# Fitting a helical minibinder to an RNA phosphodiesterase

The target, an RNA 2',3'-cyclic phosphodiesterase from *Alkalihalobacillus*, presented a mixed surface of aromatic rings, histidines, and charged side chains, many of them lysines and arginines. A binder had to cover the oily patches without leaving polar groups stripped of water and unpaired.

Target sequence: MSTHYFIAITLEDMKSELKSVQKNLDTSLFKHVVEPDDFHITLQFLGEAKEEQLSDLGEQLKEITENVSSFEITLNKIGTFGKLSQPRVLYVDVEKTKSLEHLHQMVAEACKDSGFRVDRREYRPHITLAKKWRYPEKKIGRNTPDIHKASQEISSIGLFRVAPFEIPRYKCVARYEFKK

Starting binder, 66 residues: MKTAEERLEAIIQELLAAADAPDFEDIFLDLLFDFYDVIEESEGEITKEELEEYYQQFLQIFRKYL

Modelled complex:
Amino acid sequence: MSTHYFIAITLEDMKSELKSVQKNLDTSLFKHVVEPDDFHITLQFLGEAKEEQLSDLGEQLKEITENVSSFEITLNKIGTFGKLSQPRVLYVDVEKTKSLEHLHQMVAEACKDSGFRVDRREYRPHITLAKKWRYPEKKIGRNTPDIHKASQEISSIGLFRVAPFEIPRYKCVARYEFKK
Amino acid sequence: MKTAEERLEAIIQELLAAADAPDFEDIFLDLLFDFYDVIEESEGEITKEELEEYYQQFLQIFRKYL
């Protein structure tokens, strides 16, 4: 089976806070609870990649990040994807700032120029906490707790490969530091 | 309980059914991890060649509809 790659922001300063949010939610209803070392915000999923594509993308990402200043992200609220009563994914979204949106747009264009197919659907930045609804006879609780709106400075992005049978599952292959 | 082949066929059909969904990529990623679960949980139940055939079908659907 082939290896999958993605570009993401890591959340080193928020692991404990996100783990606390995770513990305060009914994640026992999900088959996959995300490890704290795997928390991230995806910028672009690449899927399969040829070495030449990754090399070209890496050169473009380096150029992009050399011209980007560090910026802040802020946790917003809990959300779900899939069925409202039995979601596929439980996540925390983040405030979609101009800086984050601009970074996403530049990364998406670099991926397209490097020969990757790029999703044209609306970008919804989020941090997955749990996946895959477990009990067909149960429903998620009606009340979503408020979360503390913690913030973190973002000063880099990473290229990651999926190692599905390891913990942590996402291995950093390259990291690209912002100019500040 | 579903066999490995039944689980893999269900994954393929669910991705096909999602081809026009606004969250198609998220559905693909969720199903990709379901694919990994079948590999881990069904060791010896399905041949390596059969597994690879399902996997290539799954990727072809993603490439076609992304």

All structures and changes in binding described here came from computation, not experiment. Each mutant was built on, and compared with, the best design up to that point, called the parent sequence. Mutations always refer to the binder.

## F24M/E41D/L66I

With F24M/E41D/L66I, predicted affinity fell. In helix 2, M24 only grazed target R121, where phenylalanine had packed, and the shorter D41 lost the salt bridge to target K31. At the C-terminus, I66 kept target D119 but lost R117. Contacts gained elsewhere apparently did not compensate, though no single mutation could be blamed. The parent sequence stayed.

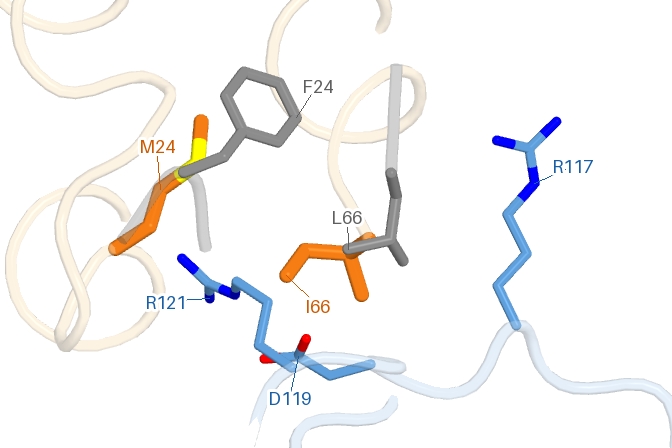
L66I and F24M near target R117, D119 and R121, with old side chains in gray, new ones in orange and target residues in blue. Throughout, dashed lines are the polar contacts of just the one model drawn; the text counts only contacts that most of the models share.

## D26E

D26E was expected to be a stronger binder. This helix 2 aspartate had hardly reached target F81 and H126. Glutamate hydrogen-bonded to target H126 and T128, formed a salt bridge with K131, and packed against V89. One extra methylene probably brought the carboxylate within reach of these polar partners. The mutant became the parent sequence.

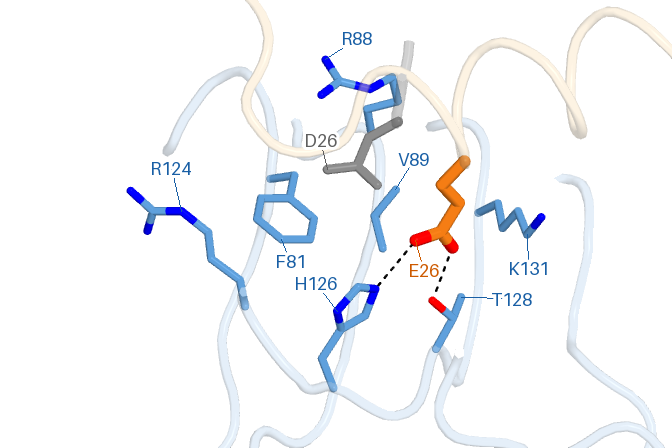
D26E among target F81, V89, H126, T128 and K131.

## Q56R

Q56R left predicted affinity essentially unchanged and was not kept. Neither side chain at this helix 3 position made steady contact with the target, so the added charge had no evident partner.

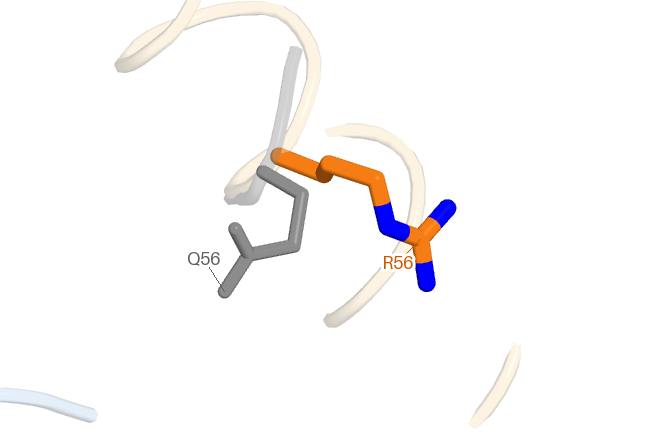
Q56R, with no target residue close enough to draw.

## D30S

D30S ranked level with the parent sequence and was set aside. In helix 2, aspartate had rested against target K131 and K132, whereas serine touched R88. Binder D37 also gained a salt bridge to target K31. Despite its basic neighbors, position 30 seemed not to need a charge.

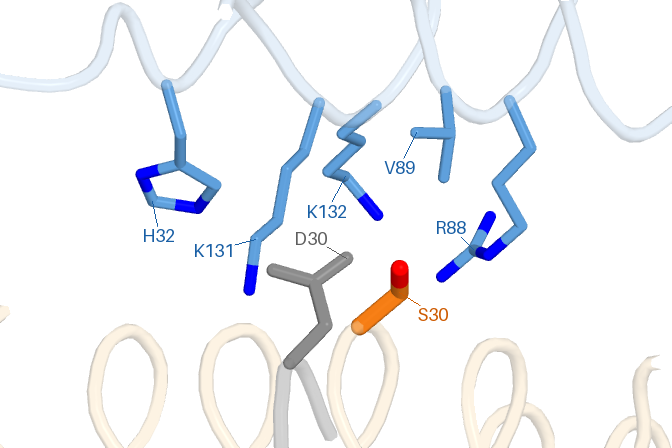
D30S beside target R88, K131 and K132.

## I27Q

By the model, I27Q was far less likely to bind, and it was dropped. Isoleucine in helix 2 had packed against target R88, but the mutant could not be placed reliably on the target. Arginine has a hydrocarbon stem as well as a charged tip, and a polar amide may have suited that stem poorly or unsettled the binder's own packing.

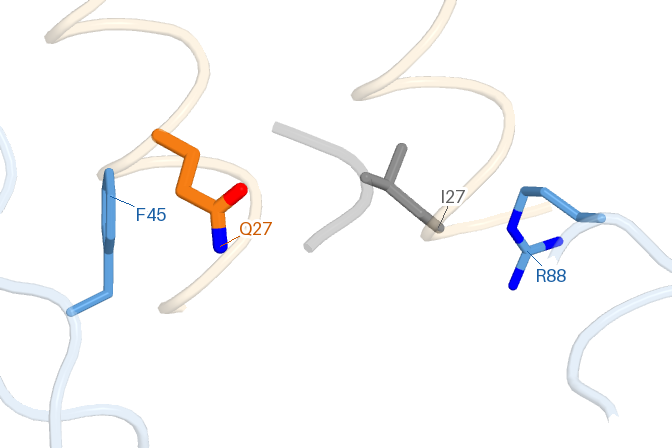
I27Q laid onto the earlier design's pose, near target F45 and R88.

## A21V

The predicted effect of A21V was strongly negative. The backbone of this loop alanine had hydrogen-bonded to target R121, while valine merely brushed R121 and F81. Binder A19 and F24 also lost hold of R121, and D23 lost its salt bridge to target R88, although other polar contacts formed. A branched side chain probably disturbed the loop's fit. Alanine was retained.

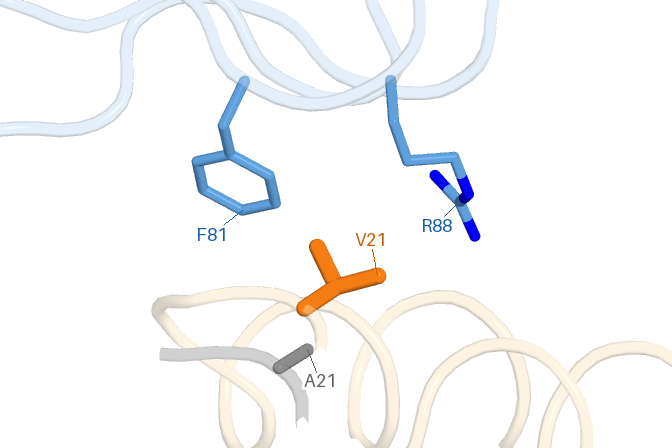
A21V near target F81 and R88.

## D20E/F33W/L66F

D20E/F33W/L66F ranked much worse and was discarded. Loop position 20 had no lasting target contact either way. W33 in helix 2 met the same target residues as phenylalanine (V162, P164, R169 and Y170), and terminal F66 added target V118. Binder L29, however, traded target V162 and Y170 for F45. The larger indole may have crowded it, but the contacts did not clearly explain so large a drop.

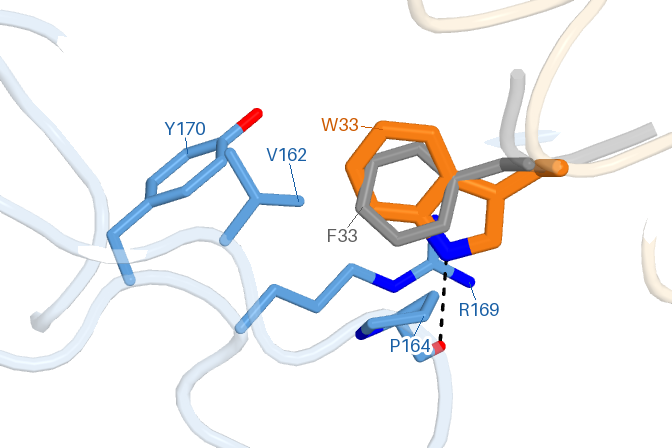
F33W against target V162, P164, R169 and Y170.

## Y55F

Predicted affinity fell sharply with Y55F, so tyrosine stayed. In helix 3, it had packed on target M1 and hydrogen-bonded to S2 and H4. The mutant yielded no trustworthy binding arrangement. Because phenylalanine lacks only the hydroxyl, that group probably helped anchor the helix at this polar patch.

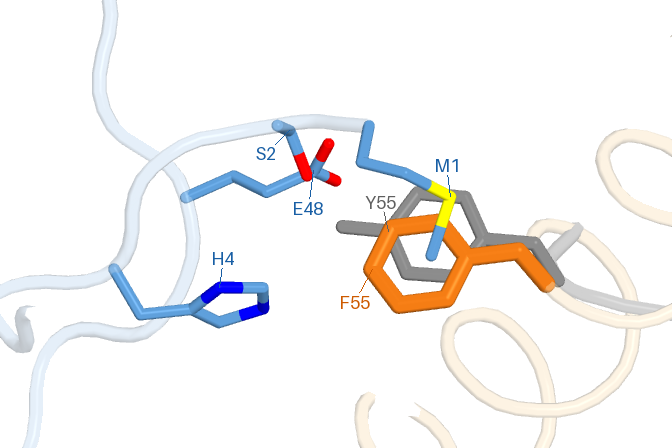
Y55F near target M1, S2, H4 and E48.

## L32A/F33M/Y55E

L32A/F33M/Y55E was expected to be a far weaker binder and was rejected. It shrank the leucine covering target H4, replaced the ring lying against target V162, P164, R169 and Y170, and put an acid in place of the helix 3 tyrosine. The model found no convincing complex. Lost packing was a plausible cause, but the three effects could not be separated.

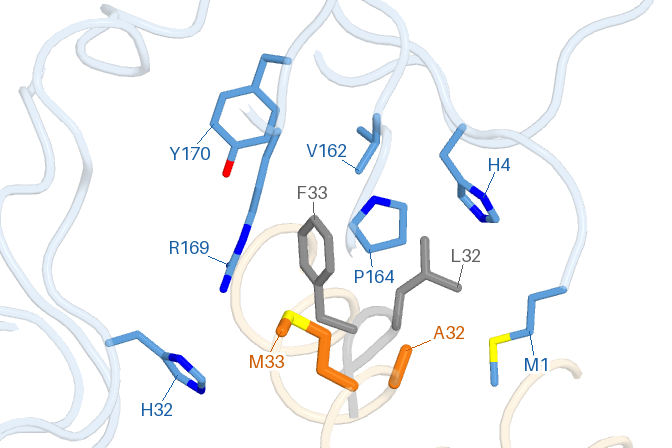
F33M and L32A near target H4, V162, P164 and Y170.

## F28Y/Y36H

With F28Y/Y36H, predicted affinity rose, giving a new parent sequence. Both positions lay in helix 2. Y28 kept phenylalanine's packing on target H4 and F45 and added a hydrogen bond to H4. H36 touched target M1, P164 and F165, as tyrosine had. Meanwhile, binder Y55 shifted its hydrogen bonding from target S2 and H4 to E48. The new hydroxyl may have improved this polar network, though neither mutation was tested alone.

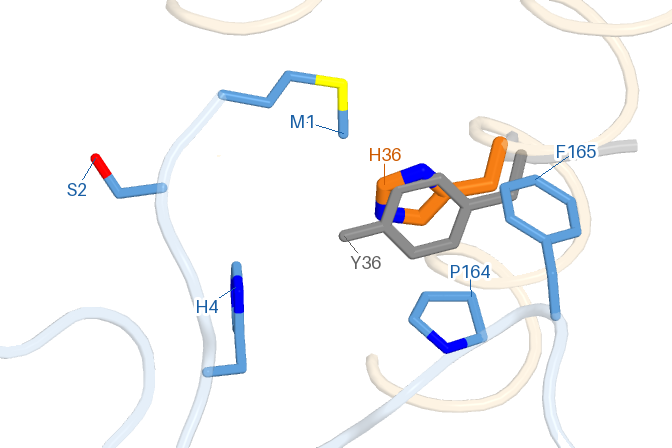
Y36H beside target M1, P164 and F165.

## E25P

E25P ranked better and was carried forward. Glutamate had packed on target F45 and D119, placing two negative charges close together. Proline kept both contacts, probably while relieving that repulsion. Although proline disrupts the middle of a helix, it often fits in the first turn, where it sat in helix 2.

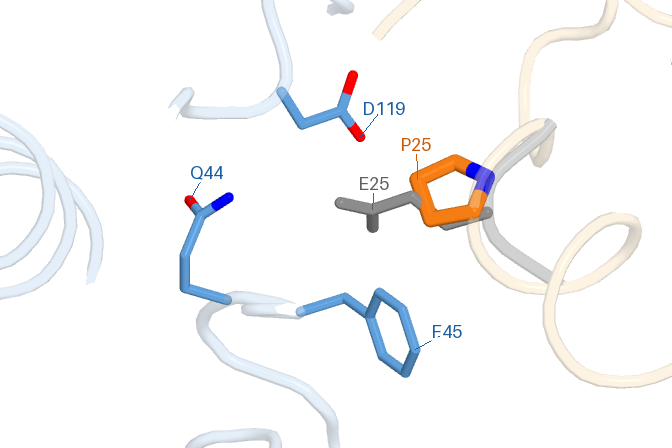
E25P next to target Q44, F45 and D119.

## Q56R/R63Q

The predicted effect of Q56R/R63Q was neutral, and the parent sequence stood. In helix 3, position 56 again stayed clear of the target. Q63 gave up arginine's salt bridge to target E48 but kept its packing on target R117 and gained a backbone hydrogen bond there. These changes may have offset each other.

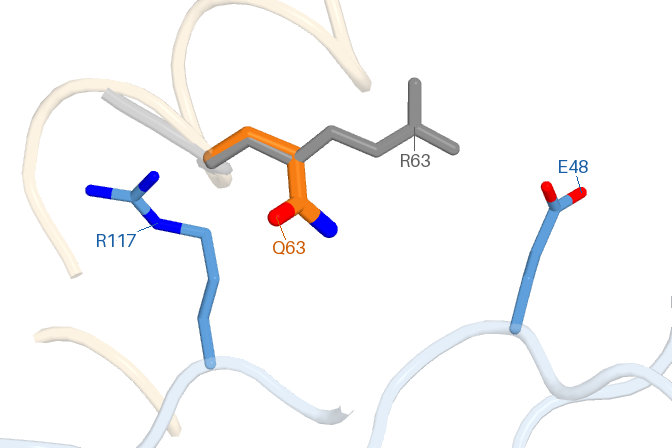
R63Q near target E48 and R117.

## F35M/L59K

F35M/L59K was about as likely to bind as the parent sequence, by the model, and was not adopted. Methionine in helix 2 preserved phenylalanine's contact with target M1. Lysine in helix 3 added a salt bridge to target E48, which leucine had only packed against. Such pairs often repay little more than the cost of shedding water, which may have applied here.

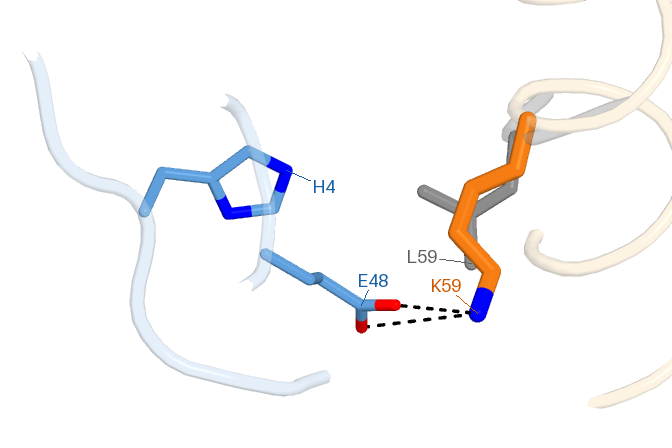
L59K near target H4 and E48.

## I27V/I39V/L59Y

The predicted effect of I27V/I39V/L59Y was positive, and it became the parent sequence. In helix 2, V27 preserved nonpolar packing on target R88, while the shortened V39 nearly lost contact with target M1. In helix 3, Y59 still packed on target E48 and added a hydrogen bond to its backbone. Binder Y55 also gained packing on target H4. The new hydrogen bond was a plausible contributor, but no mutant isolated it.

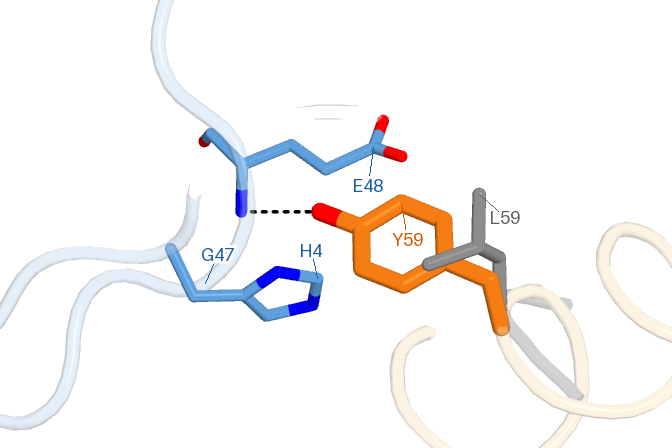
L59Y beside target H4, G47 and E48.

## M1G/I61S/R63Q

M1G/I61S/R63Q made no clear difference to predicted affinity and was left behind. Binder positions 1, at the N-terminus, and 61, in helix 3, had no steady target contact before or after. Q63 removed a positive charge near target R117 and made a backbone hydrogen bond with it, yet the combination showed no net benefit.

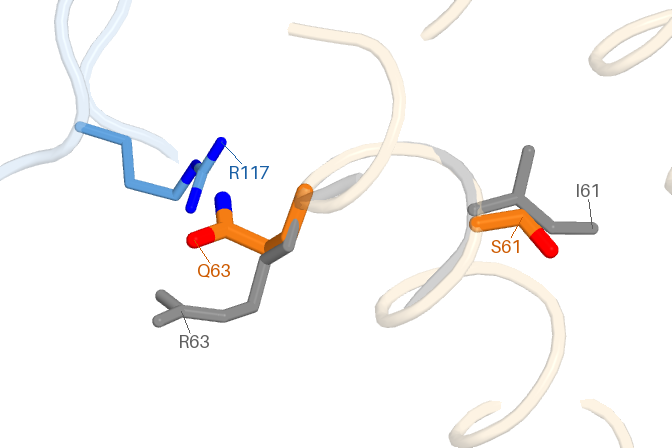
R63Q and I61S, with target R117.

## D30N/Y65N

D30N/Y65N ranked about the same, so the parent sequence remained. In helix 2, N30 exchanged a salt bridge to target K131 for a hydrogen bond and lost contact with K132. Binder E26 also lost its salt bridge to K131, suggesting that this lysine's charge pairing was dispensable. Position 65 in helix 3 still bonded to target R121 through the backbone, an interaction that needed no tyrosine ring.

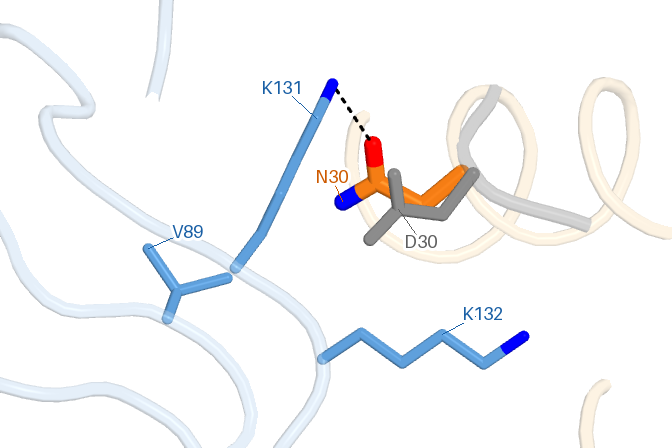
D30N near target V89, K131 and K132.

## The resulting design

The best design carried E25P/D26E/I27V/F28Y/Y36H/I39V/L59Y. It ranked far better than the starting binder, and its interface was predicted with confidence.

Final sequence: MKTAEERLEAIIQELLAAADAPDFPEVYLDLLFDFHDVVEESEGEITKEELEEYYQQFYQIFRKYL

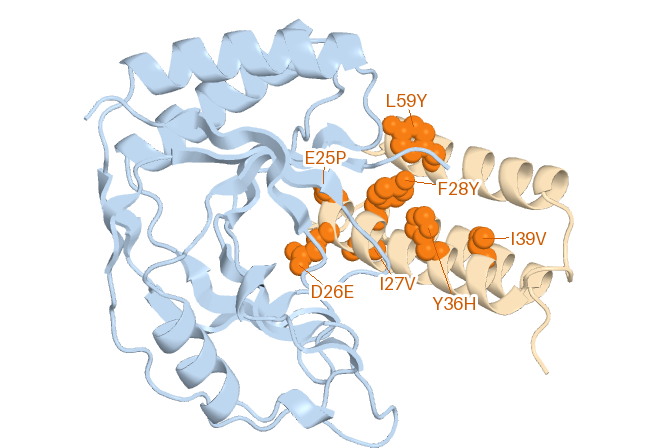
The final complex, with the target pale blue, the binder pale orange and side chains that differ from the start as orange spheres.

## What the predictions favor

The predictions favored a helix 2 that combined nonpolar packing with well-placed polar groups. At its start, they preferred proline at 25 against target F45 and D119, glutamate at 26 reaching target H126 and T128, and a branched hydrophobic residue at 27 against target R88. Binder L29, L32 and F33 covered target H4, F45 and the patch around V162 and Y170, although their individual contributions were not isolated.

Around target H4 and E48, the favored design used tyrosines at 28, 55 and 59 that both packed and hydrogen-bonded, with the clearest evidence at 55. In the loop, alanine at 21 suited backbone bonding to target R121. Binder positions 30, 56 and 63 tolerated the substitutions tried.

The predictions argued against valine at 21, glutamine at 27, an acid at 25 and loss of the hydroxyl at 55. Replacing F33 or L66 also warranted caution, though those mutations were only tested in combinations. An extra salt bridge did not reliably raise predicted affinity.